Client: What is the target, and where does the binder sit?

Consultant: It is a PRELI/MSF1 domain-containing protein from amniotes. The site is largely hydrophobic, formed by helices, strands and the loops around them. Nothing here comes from an assay: structures and effects on binding are all model predictions.

Client: The target sequence is: MGVTVDVHEVFKYPFEQVVASFLRKYPNPMDKNVISVKIVEERKDVSTGIIYRKRIAVCQNVVPEILRKVSILKVPNIQLEEESWFNPQERNMAIRSHCLTWTQYASMKEESVFRESMENPNWTEFIQKGRISITGAGFLNCVLESFASAFLRQGVQKGIRIMEMLLEEQCGAPLAE

The starting minibinder, of 77 residues, is: MSRHLKITVDVDDDDDDDDDDDDDDDLKERAALIVLFLMMIFGPNEDLFQRFLEAMGMTEEEFLRLAVRALRKRDRQ

Co-folded model of the target and the binder:
């Protein structure tokens, strides 16, 4: 079984501000699933000016509080690897993410791009394509497919809302054309 | 502020292996594992989680038990 997401959004803020907010997005008190993010590698390509960065994010169990203490002890955390290529000359940033753990149960991978909008240089286009697959699953019924899609859609919407809140906090109101 | 957000979510079943068992407990185990994974990656959604539990006929306690059981089955390899 697999679920594919395609996202297209325009943030009405300049590229540099959107990238800065993205890099600060987690940990976030609105969303307790991500408990740490650590930079484990960073290098700059002198010939192109591109900055490569690798980060590891740790995600925890978020099941309701009555069972949380027990489930934290019994459910392993998820580690996500995020790689980014920040290109200041071309004013874009490519991102790839995937799960490092839980690979015997599921896989997640994602590719994203932030880039200056061709419509307005004070705006930033965000394009994301992601896929989630359950290892060994051969079939899902329509009800479960519907809920998996809803969880994914609402999770992506929440991430976009967090970005918008960070941008407004740092930069003020969105830039109109 | 712009609300020009487009999200397309597609679910495919590209595994043609017919070897799935259809008993209710195995379906609930797979469902619990998937929803737990999604909430851990994308964050909690209490309203949607409760709707999921109602649709599947689960309590929160049963959800966790089934998810942990599914994790342990795959860990025994």
């Amino acid at each position: 079984m697999g679920v594919t997401v395609d996202v297209h959004e325009v943030f009405k803020y300049p590229f540099e501000q959107v990238v800065a907010s993205f890099l600060r997005k987690y940990p976030n008190p609105m969303d307790k699933n991500v408990i740490s993010v650590k930079i484990v590698e960073e290098r700059k390509d002198v010939s192109t000016g591109i900055i490569y960065r690798k980060r590891i994010a740790v995600c925890q169990n978020v099941v309701p509080e009555i069972l949380r203490k027990v489930s934290i002890l019994k459910v392993p955390n998820i580690q996500l690897e995020e790689e980014s290529w920040f290109n200041p000359q071309e004013r874009n940033m490519a991102i790839r993410s995937h799960c490092l753990t839980w690979t015997q149960y599921a896989s997640m991978k994602e590719e994203s791009v932030f880039r200056e909008s061709m419509e307005n240089p004070n705006w930033t286009e965000f394009i994301q394509k992601g896929r989630i697959s359950i290892t060994g699953a051969g079939f899902l019924n329509c009800v479960l497919e519907s809920f998996a899609s809803a969880f994914l859609r609402q999770g992506v919407q929440k991430g976009i809302r967090i970005m918008e809140m960070l941008l407004e906090e740092q930069c003020g109101a969105p830039l109109a054309e | 502020m712009s609300r020009h957000l487009k999200i397309t979510v597609d679910v495919d079943d590209d595994d043609d292996d017919d070897d799935d068992d259809d008993d209710d407990d195995d379906l609930k185990e797979r469902a619990a594992l998937i929803v737990l994974f999604l909430m851990m990656i994308f964050g909690p959604n209490e309203d949607l989680f409760q709707r999921f539990l109602e649709a599947m006929g689960m309590t929160e306690e049963e959800f966790l038990r089934l998810a942990v059981r599914a994790l342990r089955k795959r860990d025994r390899q």

Consultant: That binder has three helices and an N-terminal tail, which lies along the target's N-terminal stretch. Each round compares a mutated binder with the incumbent, the best design so far.

Client: In the first round, would K6N+L71F hurt how this binder sticks to the target?

Consultant: No, likely no real effect. In the tail, position 6 loses its backbone hydrogen bond to target H8, and nearby backbone pairing goes too. On helix 3, F71 keeps leucine's contact with target V75 and adds P76 and W102. The pose shifts, and gains may offset losses. The starting design stays.

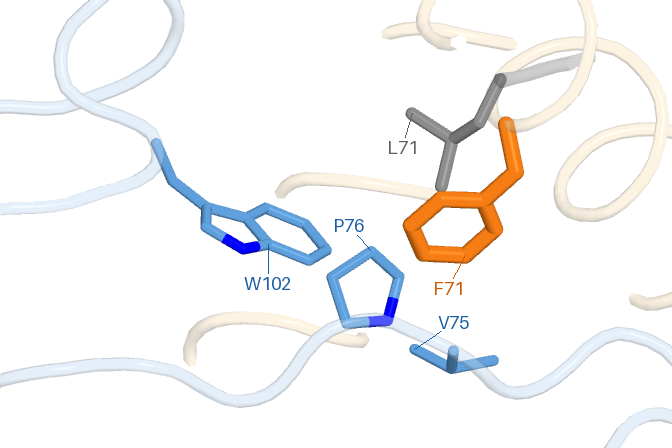
L71F beside target V75, P76 and W102, with the old side chain gray, the new one orange and target residues blue. In every panel, a dashed line is a polar contact in that particular model; the text counts only contacts that most of the models share.

Client: Is L71F alone likely to strengthen binding?

Consultant: No, it probably weakens it. The ring reaches target P76, W102 and Y105 but gives up V75, while binder F37 loses target C99. Leucine seems the better fit, though the previous round suggests the cost depends on the accompanying mutation.

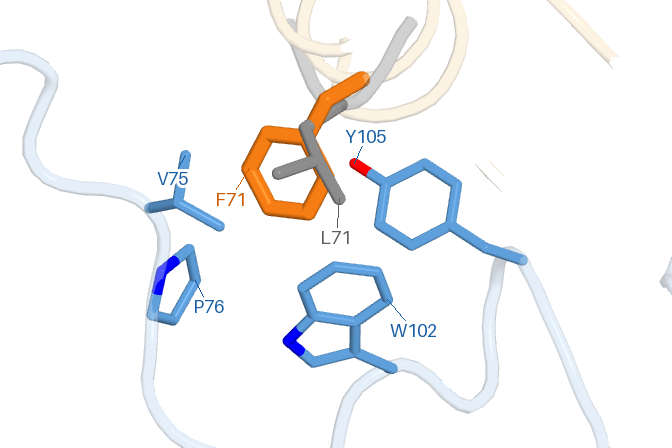
L71F with target V75, P76, W102 and Y105.

Client: Could you help me understand the effect of L38P+R74Y on how well the binder recognises the target?

Consultant: Predicted recognition suffers badly. L38, on helix 1, rests against target A148 and F151, while R74, on helix 3, only grazes target Q104 and Y105. The mutant has no reliable pose to inspect. Proline tends to break helices, making it the natural suspect, but the mutations aren't separated.

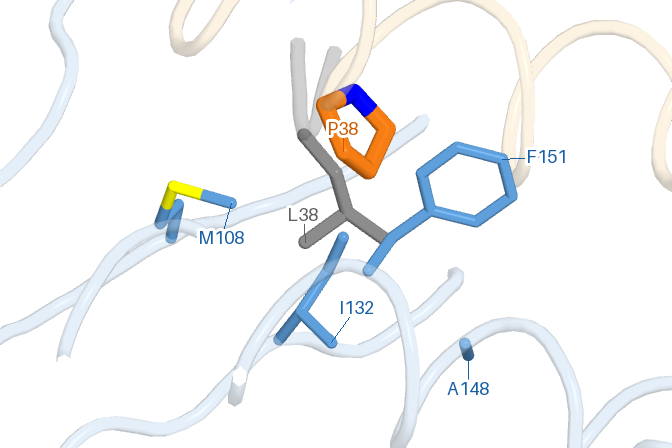
L38P with target M108, I132, A148 and F151.

Client: Would F63K+L64H disrupt binding to the target?

Consultant: Yes, binding is predicted to be severely disrupted. On helix 3, L64 lies against target L67, whereas histidine merely brushes V70. F63 has no stable partner, and lysine only skims target I66. Putting polar side chains beside this greasy patch may cost both packing and support for the binder's fold.

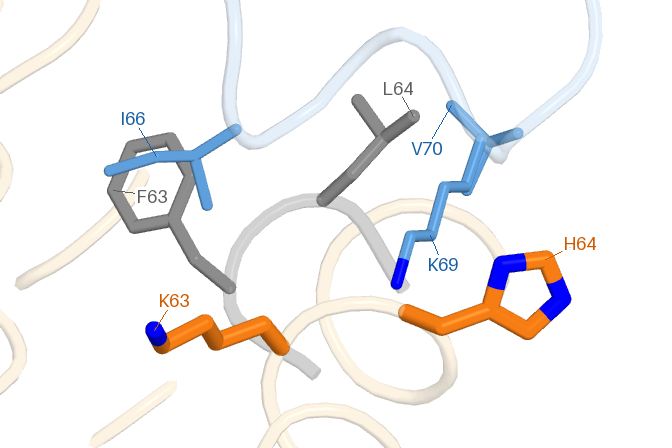
F63K+L64H with target I66, K69 and V70.

Client: Would V11F hurt how the binder sticks?

Consultant: Yes, it's predicted to hurt. In the tail, valine nestles against target V3 and E145, but phenylalanine makes only glancing contact with M1 and E145. Binder K6 and T8 also lose their backbone hydrogen bonds to the target, so the ring may be too bulky for that pairing.

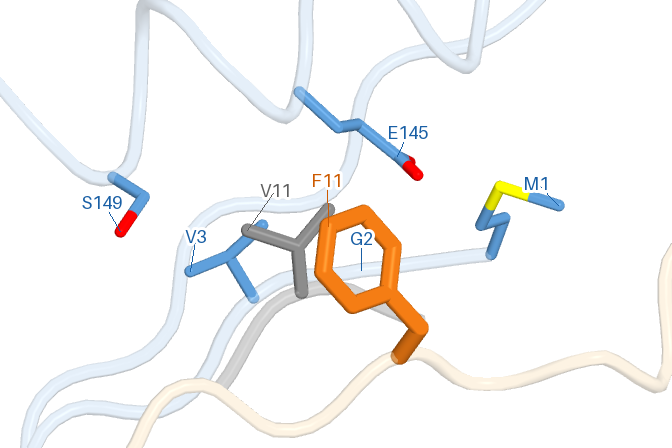
V11F with target M1, G2, V3, E145 and S149.

Client: Is V35A likely to strengthen binding?

Consultant: No, it probably weakens it. V35, on helix 1, has no lasting target contact, and alanine actually gains one with target F147. However, binder M40 loses its backbone hydrogen bond to target N33 and its contacts with Q60 and N77. Valine may help seat the helix indirectly.

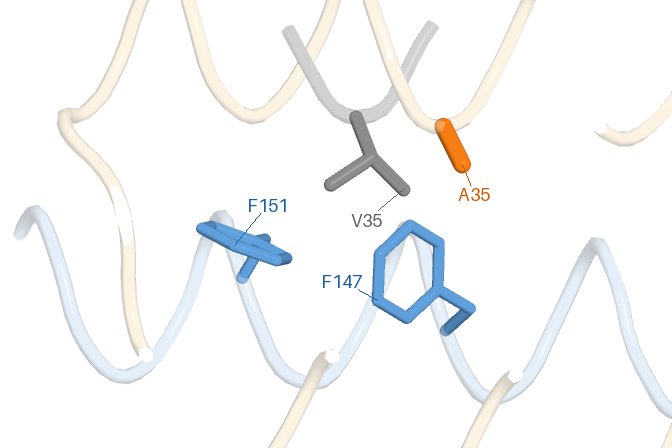
V35A with target F147 and F151.

Client: I wonder what K6D+F42Y does to recognition.

Consultant: Recognition is predicted to improve, and this becomes the incumbent. In the tail, position 6 switches its backbone hydrogen bond from target H8 to V7. At the end of helix 1, Y42 keeps phenylalanine's contacts with target I132, L152 and G155, adds F151, and hydrogen-bonds through its backbone to Q154. This round alone can't divide the credit.

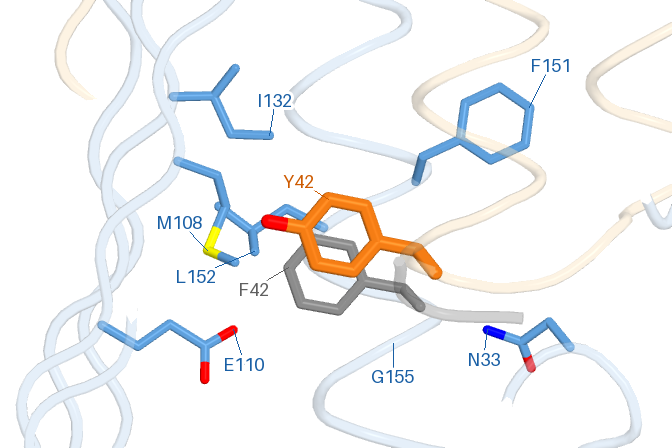
F42Y with target N33, M108, E110, I132, F151, L152 and G155.

Client: Would D12E+F49N disrupt binding?

Consultant: Yes, severely, according to the prediction. In the tail, D12 touches target M1, pairs with the backbone of G2 and forms a salt bridge with R131. Glutamate keeps none of this despite its identical charge. On helix 2, F49 leans on target L67, while the smaller, polar asparagine only grazes P64 and F151. The pose moves, and either loss could be responsible.

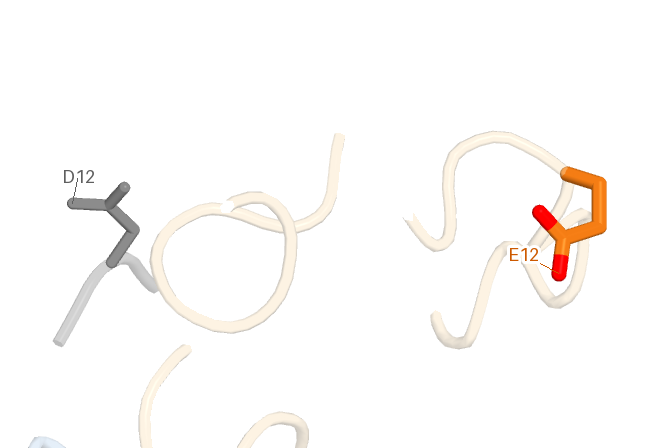
D12E, with no target residue near enough to draw.

Client: Would Y42F hurt how the binder sticks?

Consultant: Yes, it's predicted to hurt. Phenylalanine retains target I132, L152 and G155 but loses F151 and the backbone hydrogen bond to Q154, and the pose shifts. Since K6D remains, this isolates a benefit from tyrosine. The lost bond doesn't involve the hydroxyl, which may instead influence how the ring sits.

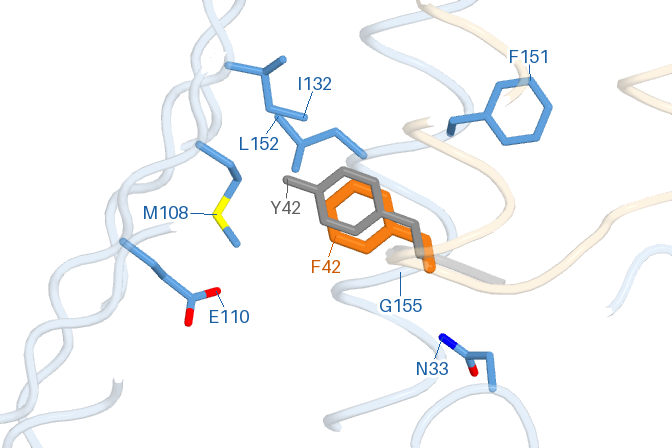
Y42F with target N33, M108, E110, I132, F151, L152 and G155.

Client: Is A31S+N45Q likely to strengthen binding?

Consultant: No, probably neutral. On helix 1, serine touches target L144 just as alanine does. In the following loop, Q45 trades asparagine's hydrogen bond to target Q154 for one to the backbone of F151. As the pose shifts, binder Y42 exchanges its bond to target Q154 for one to E110. These look like even trades, and the incumbent stays.

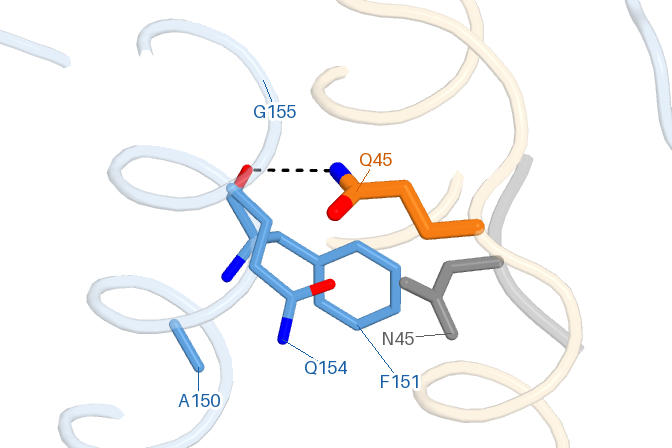
N45Q with target A150, F151, Q154 and G155.

Client: Could you explain the effect of L48V on recognition?

Consultant: Predicted recognition looks essentially the same. On helix 2, valine keeps leucine's contacts with target A150 and F151 and picks up F147, which binder R51 loses in the shifted pose. A smaller hydrophobic side chain seems sufficient here, but it isn't carried forward.

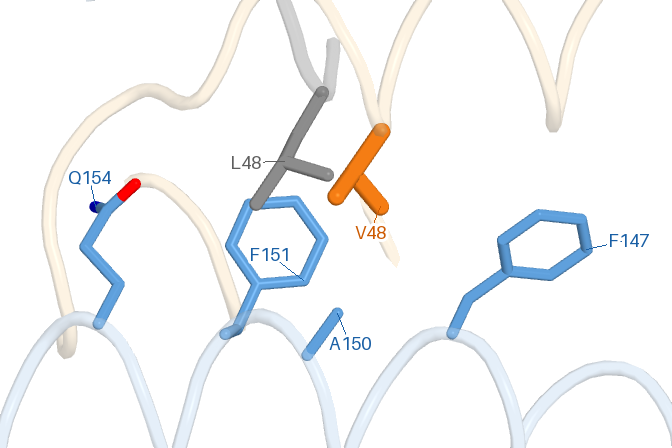
L48V with target F147, A150, F151 and Q154.

Client: Would E60W disrupt binding?

Consultant: No, modelled binding looks undisturbed. On helix 3, glutamate skims target I66 and L67, whereas tryptophan settles against L67. The pose shifts, bringing binder R30 to target G136 and A137. The added contacts bring no clear advantage, so E60 stays.

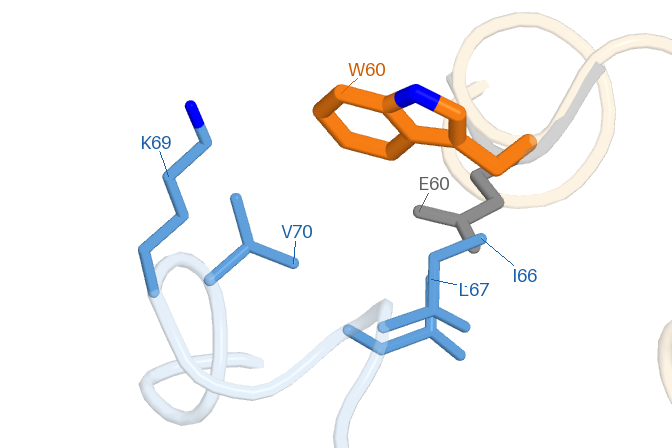
E60W with target I66, L67, K69 and V70.

Client: Would I34E+L38Y hurt how the binder sticks?

Consultant: Yes, it's predicted to hurt badly. Both are on helix 1. E34 still meets target I134, but now sets a charge against a hydrophobic side chain. Y38 keeps target A148 and F151 and adds I132, I134 and F147, while the pose moves and binder L33 and L71 lose target W102 and V75, respectively. Buried charge, crowding or both could explain it.

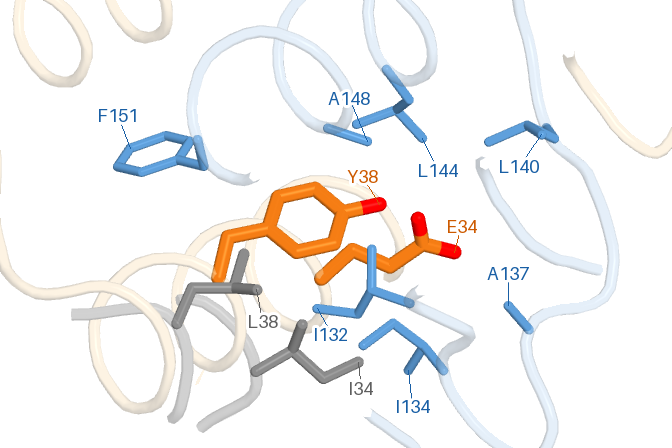
I34E+L38Y with target I132, I134, L144, A148 and F151.

Client: Is L38M+Y42M likely to strengthen binding?

Consultant: No, it probably weakens it greatly. M38 keeps target A148 but swaps F151 for I132 and F147. M42 keeps target F151 and L152 and gains M108, but loses I132, G155 and the bond to Q154. The pose shifts. Both methionines are hydrophobic, so shape probably matters too, though neither can be blamed alone.

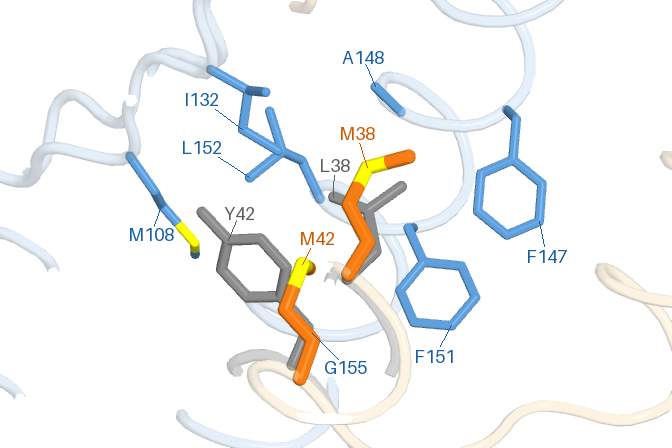
L38M+Y42M with target M108, I132, F147, A148, F151 and L152.

Client: I wonder how Y42Q affects recognition.

Consultant: Predicted recognition suffers greatly. Of tyrosine's partners, glutamine keeps only target F151, losing I132, L152, G155 and the bond to Q154 as the pose changes. Since phenylalanine costs less, the ring's hydrophobic bulk seems essential, with the hydroxyl a refinement.

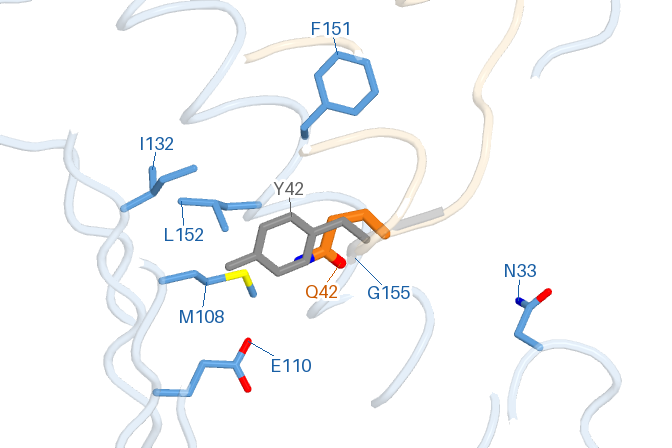
Y42Q with target M108, E110, I132, F151, L152 and G155.

Client: Would V68D disrupt binding?

Consultant: No, it is predicted to enhance binding, and it joins K6D+F42Y in the incumbent. On helix 3, aspartate touches target L73 just as valine does, so the local contact doesn't explain the gain. The shifted pose might: binder P44, N45 and E60 gain target I66, F151 and L67, respectively, although binder Y42 and F63 lose target G155 and L67.

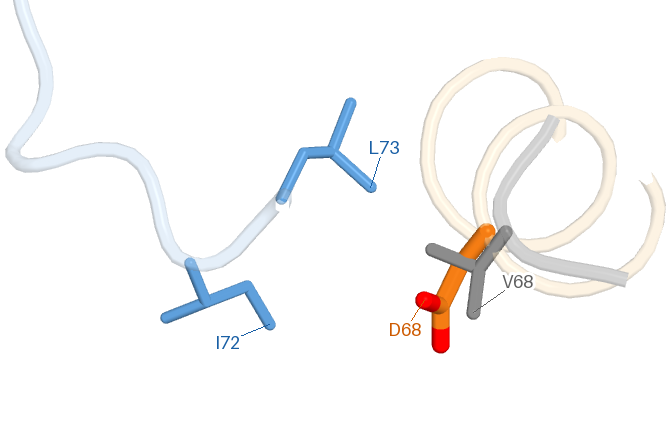
V68D with target I72 and L73.

Client: Would L5A hurt how the binder sticks?

Consultant: No, likely no real effect. L5 touches the target in the starting design, but in the incumbent this tail position has no stable partner, with either leucine or alanine. There seems little to lose, and the incumbent stays.

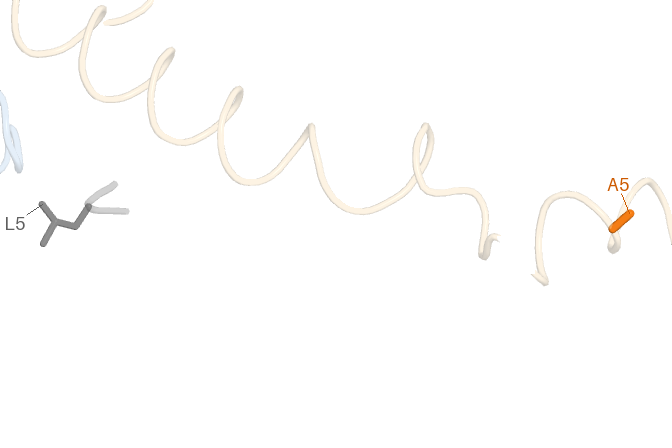
L5A, with no target residue near enough to draw.

Client: Is A31M likely to strengthen binding?

Consultant: No, it probably weakens it. Methionine keeps alanine's contact with target L144 and reaches L140, but binder M56 loses target L140 and binder N45 loses target F151. The longer side chain may displace a neighbour, which fits small serine being tolerated alongside N45Q.

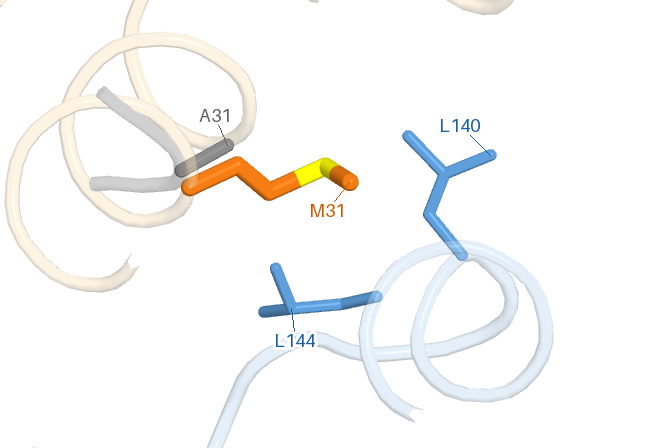
A31M with target L140 and L144.

Client: Which design comes out best overall?

Consultant: The one carrying K6D+F42Y+V68D. It is predicted to bind far better than the start, with a confidently modelled interface. Its sequence is: MSRHLDITVDVDDDDDDDDDDDDDDDLKERAALIVLFLMMIYGPNEDLFQRFLEAMGMTEEEFLRLADRALRKRDRQ

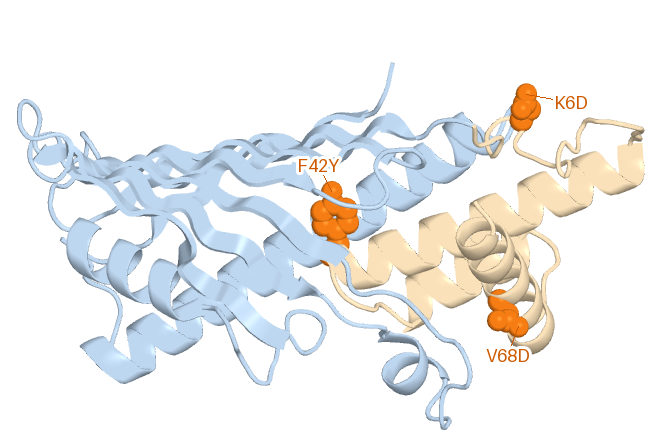
The final complex, with the target pale blue, the binder pale orange and side chains that differ from the start as orange spheres.

Client: So what does this target want from a binder?

Consultant: The predictions favor a hydrophobic helix 1 at the centre. Binder I34 meets target Y105 and I134, F37 meets I78 and W102, and L38 meets A148 and F151. Binder M40 and I41 gather around target I78 and anchor their backbones to N33. Position 42 does best with tyrosine, set among target M108, I132, F151 and L152. Position 31 suits a small side chain, and 35 prefers valine to alanine.

On the flanks, the models place hydrophobic binder residues 48 and 52 against the target's F147 to F151 stretch, 49 and 64 against target L67, and leucine 71 against target V75 and W102. Aspartate is favored over valine at binder 68, for unclear reasons. The tail makes no steady contact in the final model.

The predictions argue against extra bulk at binder 11, 31 and 71, and against losing the ring at 42. Proline at 38 and polar replacements at 34, 49, 63 and 64 also look risky, though each appears only in a pair of mutations. More contacts alone don't ensure better predicted binding.